# Antibody variants against an Rrf2 family repressor

The target is a nitric oxide-sensitive transcriptional repressor of the Rrf2 family, from Gammaproteobacteria.

Target sequence: MQLTRYTDYGLRTLIYLALLPQGRRASIDEISTTYDISRNNVNKIVHQLGKAGIIETKRGKGGGFYLKKKPEELNIGDLVVLLENTLQVVECKTPQCRILPACKLKGILGQATQAFLDSLKAYTLANLLEDEANNLIQILNIQSD

Starting Fv, with heavy (HC) and light (LC) chains each numbered sequentially: VH: QVQLQESGPGLVKPSETLSLTCTVSGFSISYAYMHWVRQAPGKGLEWLGVIFLARYISYNTPFTSRLTISVDTSKNQFSLKLSSVTAADTAVYYCARSKDNALVHWGQGTLVTVSS VL: EIVLTQSPDFQSVTPKEKVTITCRASQSVHKRLHWYQQKPDQSPKLLIKHISELQSGIPSRFSGSGSGTDFTLTINSLEAEDAATYYCQQTDSSPWTFGQGTKLEIK

Modelled complex:
Amino acid sequence: MQLTRYTDYGLRTLIYLALLPQGRRASIDEISTTYDISRNNVNKIVHQLGKAGIIETKRGKGGGFYLKKKPEELNIGDLVVLLENTLQVVECKTPQCRILPACKLKGILGQATQAFLDSLKAYTLANLLEDEANNLIQILNIQSD
Amino acid sequence: QVQLQESGPGLVKPSETLSLTCTVSGFSISYAYMHWVRQAPGKGLEWLGVIFLARYISYNTPFTSRLTISVDTSKNQFSLKLSSVTAADTAVYYCARSKDNALVHWGQGTLVTVSS
Amino acid sequence: EIVLTQSPDFQSVTPKEKVTITCRASQSVHKRLHWYQQKPDQSPKLLIKHISELQSGIPSRFSGSGSGTDFTLTINSLEAEDAATYYCQQTDSSPWTFGQGTKLEIK
């Protein structure tokens, strides 16, 4: 099983924002250049994270975005659920579920999906940063001003 | 090699501010989760709050109006101030460091008595 | 706020017996449940993190188990040095909370 690149980009964006100095805002260009991610994908990520209340955005000249929630409040499992379009392996409603074995299969695969998410729910964004922040600041070339 | 040491006055008068400092060696507090925990005599452990990356702070709910956690990264120290204390604030105060959400390193603790 | 309720509050035990301490959470804490030992006049000491991960230097007679809301600390053959107060802690959500403690005494 592999997470989408969109989810990976979303998690990387959150890592970058958590390491920014107090009061500093990031731009779409900054994230796009840092990770070599298309501006369209960064814009979608920023919109989704803003809608979820995870980041705060400021429009206009001198605008940007920053982490609104604290890293220890951001559960990795919950972030994966937010960022993935769907974790369903089988759609019984589209098309109409007409096969009983398909309904059992959805149940079994749902249990596997939940076990995967439960494993991730042991971790927060803060756990990713613990003892690694100084190294990550250097690698990402995060500027203090 | 890792050491955490609490320091401050052992006696504080009611209505005044309790002030403690934790001096840390063996790691940098700039990149660690640093906590305050207290234990009233004969009672259990009570988590007070945490500071992470020398900037992200969370307080236990009853203390949000009275508690201030701060840091001096140049001295590798972090501090607790608890205002408007009463006898109910008499406790042993511990500083601690967490890794993977578990409190792996603890200071020795310092008893603070609130009394006239 | 997540409340952790330990059982029993106090237990007087004979050496070499098996001791079981339970911790019940008011809601799921997933795997973020930890156990500490506190001997008289000492700081707490981490025994087990994330339900069952025994810490370095902790005797193998200690083990942890459970899931979701119900957790257990087991001491398989109690030794005199195990006389202490034991605390569970959850770190699933802020504020972090401890159980009320379980005091073990040697008889």

Nothing here is measured: every structure and outcome is a computed prediction.

## HC R55W+S58F+S98H

HC R55 hydrogen-bonds to the target's L20 backbone and rests against P21 and Q22. HC S58 hydrogen-bonds to target K70 and E72, while HC S98 grazes target E130. Should we expect this variant to keep, gain or lose binding?

Prediction: Likely to lose binding.

The model cannot place this variant reliably. Bulky rings may fit poorly where polar groups sat, but no single replacement can be blamed. The start remains the running best.

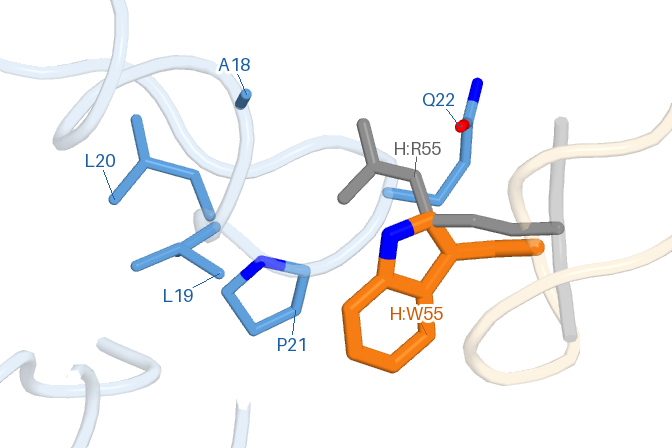
HC R55W near target L20, P21 and Q22, with the old side chain gray, the new one orange and target residues blue. In every panel, a dashed line is a polar contact in that particular model; the text follows the consensus of the predictions, so the two can differ.

## HC F52M+Y56T

HC F52 lies against target L129. HC Y56 hydrogen-bonds to the target's A18 backbone and leans on K70 and P71. Is this variant predicted to bind less well than the running best?

Prediction: Yes, less well.

No dependable pose emerges. Removing both rings plausibly costs broad packing surfaces.

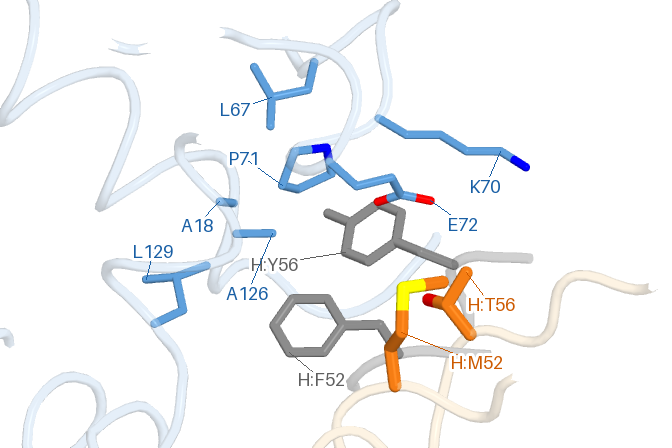
HC F52M+Y56T with target A18, K70, P71 and L129.

## HC R55S+S98N

HC R55 meets the target's L20–Q22 stretch, and HC S98 only brushes target E130. Is this pair good or bad for modelled binding?

Prediction: Bad.

The new contacts are uncertain, though serine is probably too short to reach the backbone as arginine does.

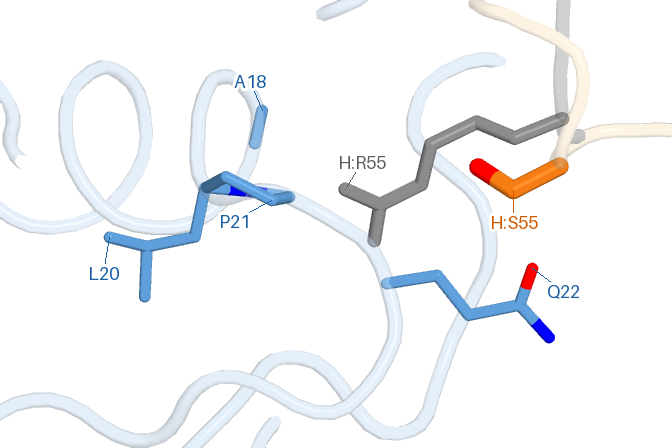
HC R55S beside target L20, P21 and Q22.

## HC S58M+S98P

HC S58 bonds to target K70 and E72, and HC S98 sits at the edge of target E130. Would these replacements change predicted binding?

Prediction: Yes, it weakens.

The pose is unresolved. Methionine lacks serine's hydroxyl and proline may distort CDR-H3, so either could be responsible.

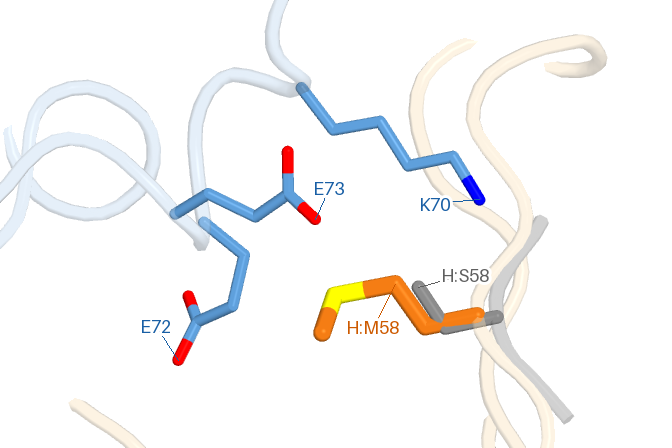
HC S58M near target K70, E72 and E73.

## HC F52I

Isoleucine replaces the ring that touches target L129. Which word fits the computed binding: stronger or weaker?

Prediction: Weaker.

There is no trustworthy pose, but this lone replacement suggests that being hydrophobic is not enough here. Phenylalanine's reach or flat shape probably matters.

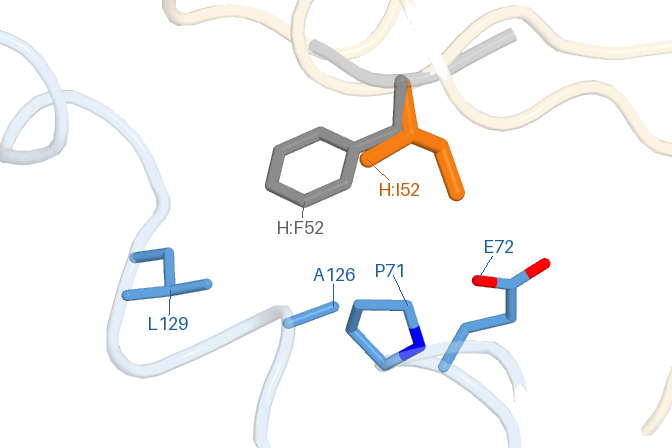
HC F52I among target P71, E72, A126 and L129.

## HC R55L

Leucine replaces the arginine that bonds to the target's L20 backbone. Is it likely to make the antibody stickier?

Prediction: No, likely less sticky.

The model settles on no clear arrangement. Leucine's side chain cannot donate a hydrogen bond, which may matter beside this target loop.

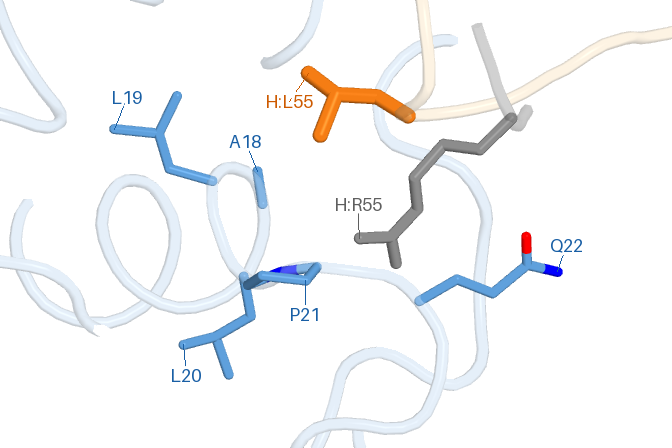
HC R55L beside target L20, P21 and Q22.

## HC Y31W+R97L + LC R32W

HC Y31 contacts target A133 and hydrogen-bonds to N134, and HC R97 forms a salt bridge with target D131. LC R32 bonds to the target's K121 backbone and touches A122. Is binding expected to hold, rise or fall?

Prediction: Likely to fall.

The geometry is uncertain. Leucine cannot pair with an acidic side chain, one possible cause among several.

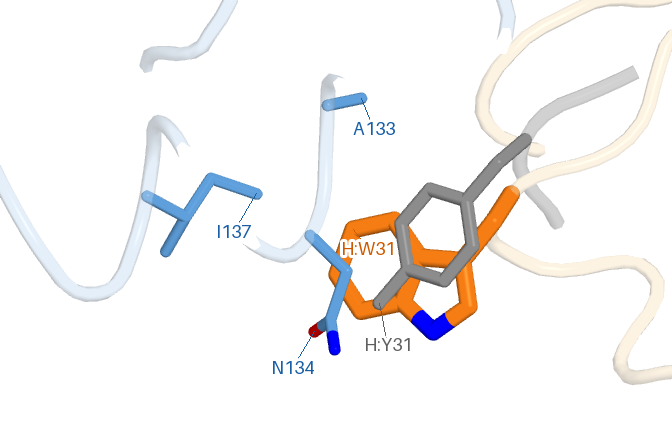
HC Y31W near target A133, N134 and I137.

## HC R55L+Y56F+S58Y

The old side chains hydrogen-bond to the target: HC R55 to the L20 backbone, HC Y56 to the A18 backbone, and HC S58 to K70 and E72. Does the model have this variant binding less well?

Prediction: Yes, less well.

No convincing pose results. HC R55L is already unfavorable alone, so the other replacements' effects remain unknown.

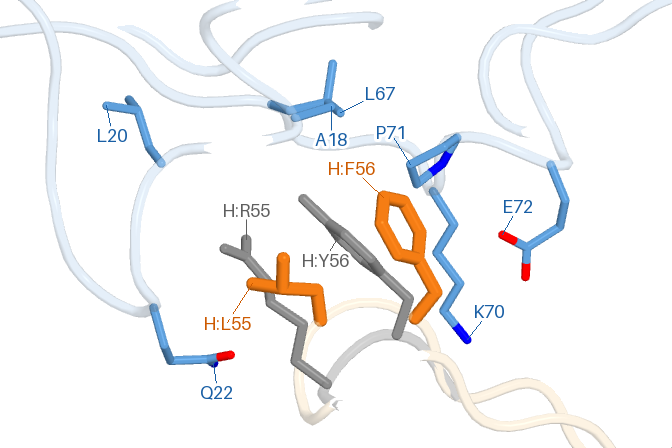
HC R55L+Y56F, laid onto the earlier design's pose, near target A18, L20, Q22 and K70.

## HC Y31T+I57Q+N101H

HC Y31 sits against target A133 and N134. The HC I57 backbone hydrogen-bonds to target K70, and HC N101 to target N127. Good or bad for predicted binding?

Prediction: Bad.

Without a reliable structure, contacts cannot explain the loss. The start is still the running best.

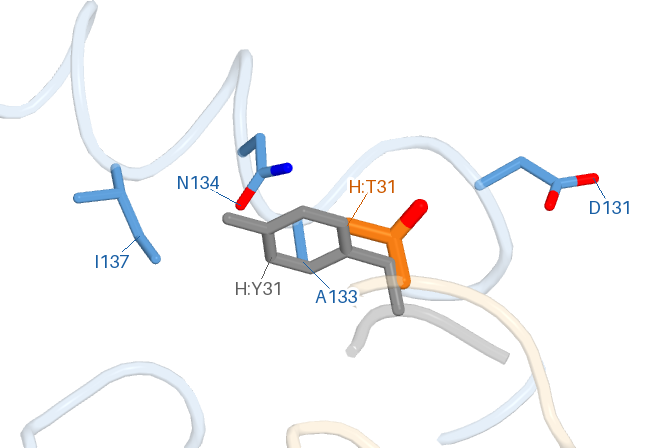
HC Y31T with target D131, A133 and N134.

## HC Y31N

A small amide replaces the tyrosine lying against target A133 and N134. Would modelled binding differ from the running best?

Prediction: Yes, it is far stronger.

HC N31 nestles against target D131 and N134, hydrogen-bonds to the A133 and N134 backbone, and makes a backbone-to-backbone bond with D131. Neighboring HC S30 gains a bond to target N134.

Asparagine seems well sized to reach backbone groups where the target passes from loop into helix. This variant becomes the running best.

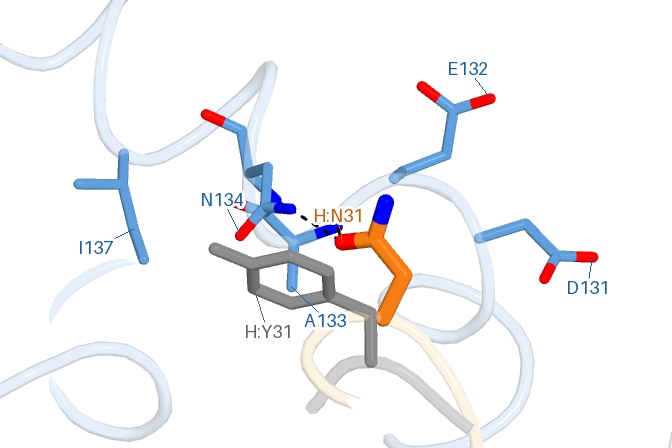
HC Y31N with target D131, E132, A133 and N134.

## HC N31Y+Y33M+R55H

HC N31 holds the target backbone around A133. HC Y33 hydrogen-bonds to target E72 and touches A126, while HC R55 engages target L20 and Q22. Is computed binding stronger or weaker?

Prediction: Stronger.

HC M33 packs against target E72 and E130, and HC H55 retains only target Q22. HC Y31 regains its earlier contacts and keeps the backbone bond to target D131. HC F52 adds packing with target A126 and E130, and HC D100 with target Y123.

The salt bridge from HC K99 to target D131 disappears, as do hydrogen bonds from HC S30 and LC R32. Better central packing may outweigh those losses, though no replacement is isolated. All three carry forward.

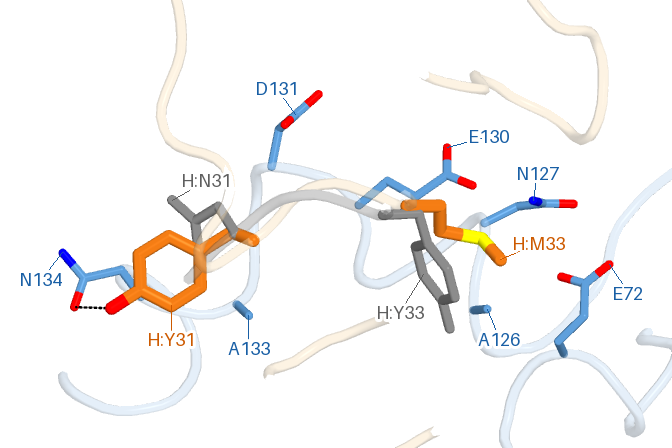
HC N31Y+Y33M near target E72, A126, E130 and N134.

## HC Y31N+M33L

HC Y31 rests on target A133 and N134, and HC M33 on target E72 and E130. Is this pair likely to make the antibody stickier?

Prediction: Yes, likely stickier.

HC N31 recovers its bonds to the target backbone and also bonds to N134 directly, while HC L33 fits against target A126 and E130. The HC S30 bond and HC K99 salt bridge return, and HC N101 reaches the target's A122 backbone, although HC F52 leaves target E130.

The pair appears to combine a polar network with nonpolar packing. This is the new running best.

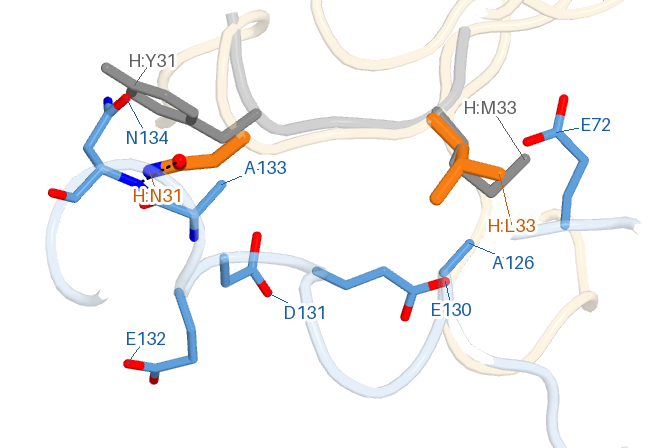
HC Y31N+M33L with target A126, E130, D131 and N134.

## HC V50E+H55N

HC V50 lightly brushes target E72, and HC H55 lies against target Q22. Should this variant be expected to keep, gain or lose binding?

Prediction: Likely to lose binding.

HC E50 presses its negative charge against target E72, HC N55 scarcely reaches target L20 and Q22, and HC L33 loses its packing. Repulsion is a plausible cause, though the looser loop contact may contribute.

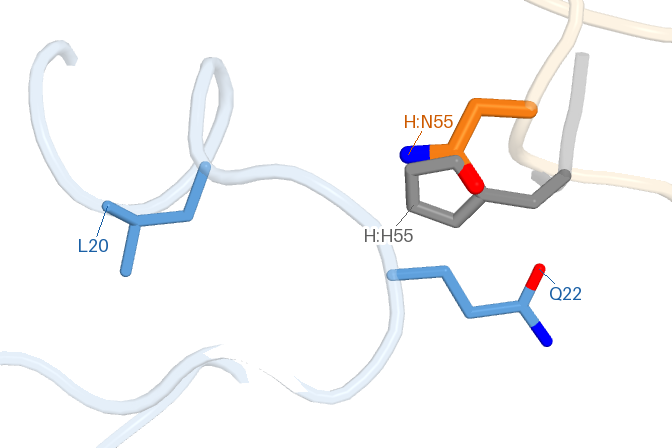
HC H55N beside target L20 and Q22.

## HC H55R + LC H30Y+R32N

HC H55 touches target Q22, LC H30 grazes target K121, and LC R32 contacts target K121 and A122. Is this variant predicted to bind less well?

Prediction: No, about as well.

HC R55 bonds to the target's L20 and P21 backbone, and LC Y30 packs against target K121. LC N32 keeps the bond to the target's K121 backbone but gives up A122. Gains and losses may cancel, and the running best is unchanged.

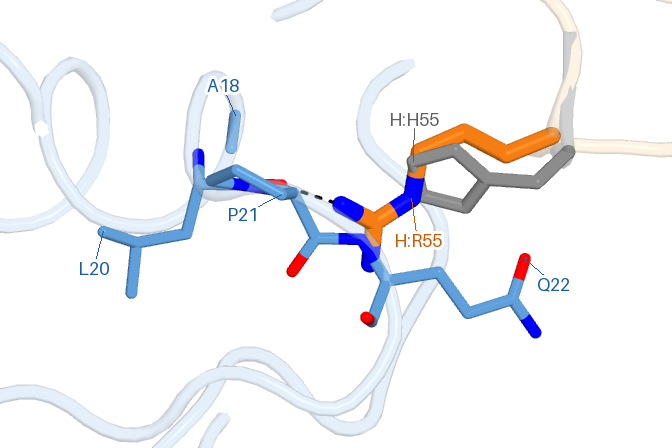
HC H55R near target L20, P21 and Q22.

## HC N31Y

HC N31 hydrogen-bonds to target D131, A133 and N134. Is tyrosine good or bad for modelled binding here?

Prediction: Bad.

HC Y31 still bonds to target D131 and N134, but the bonds to the A133 and N134 backbone vanish, along with the one from HC S30. New contacts elsewhere apparently do not compensate, so asparagine stays.

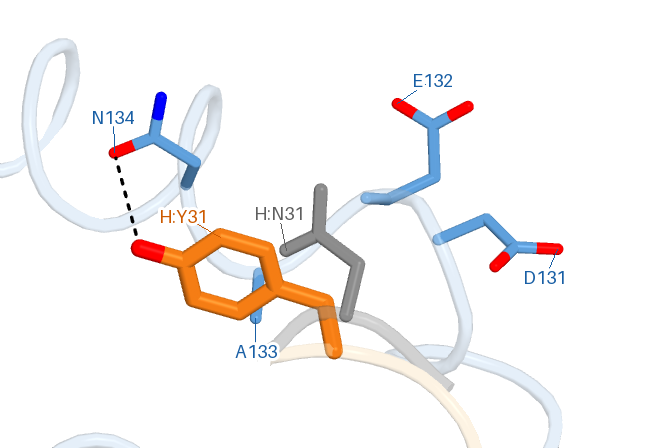
HC N31Y with target D131, A133 and N134.

## HC L33A+Y56R + LC R32N

HC L33 meets target A126 and E130, HC Y56 spans target A18, K70 and P71, and LC R32 contacts target K121 and A122. Would predicted binding change?

Prediction: Yes, it weakens.

HC A33 hardly reaches target E130, HC R56 keeps only target P71, and HC H55 loses target Q22. LC N32 preserves the old contacts, so lost HC contacts are the likelier cause.

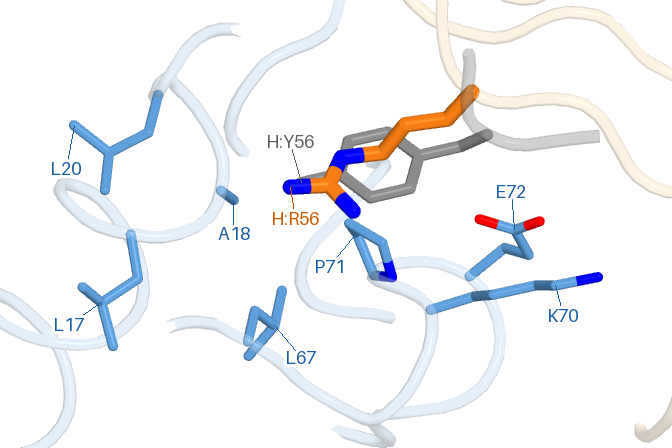
HC Y56R among target A18, K70, P71 and E72.

## The overall best

The best design carries HC Y31N+Y33L+R55H. It has a confidently modelled interface and is predicted to bind far better than the start.

Final sequence: VH: QVQLQESGPGLVKPSETLSLTCTVSGFSISNALMHWVRQAPGKGLEWLGVIFLAHYISYNTPFTSRLTISVDTSKNQFSLKLSSVTAADTAVYYCARSKDNALVHWGQGTLVTVSS VL: EIVLTQSPDFQSVTPKEKVTITCRASQSVHKRLHWYQQKPDQSPKLLIKHISELQSGIPSRFSGSGSGTDFTLTINSLEAEDAATYYCQQTDSSPWTFGQGTKLEIK

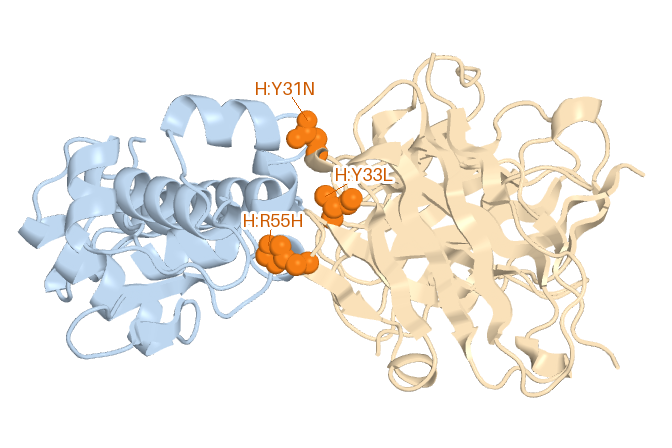
The final complex, with the target pale blue, the antibody pale orange and side chains that differ from the start as orange spheres.

## What this target wants

The predictions most clearly favor asparagine at HC 31, bonding to the backbone of target D131–N134, with basic HC R97 and K99 pairing with target D131. Nearby, they favor nonpolar packing against target A126, L129 and E130: phenylalanine at HC 52 and probably leucine at HC 33, which is never tested alone.

The favored design also keeps the ring and hydroxyl of HC Y56 by target A18, K70 and P71, and a small polar HC S58 by target K70. Histidine or arginine appears acceptable at HC 55, and LC 30 and 32 seem more tolerant.

The predictions disfavor tyrosine at HC 31, isoleucine at HC 52 and leucine at HC 55. Less certainly, combined replacements argue against shrinking HC 33 to alanine, enlarging HC 58, removing the HC 56 ring or placing an acid beside target E72.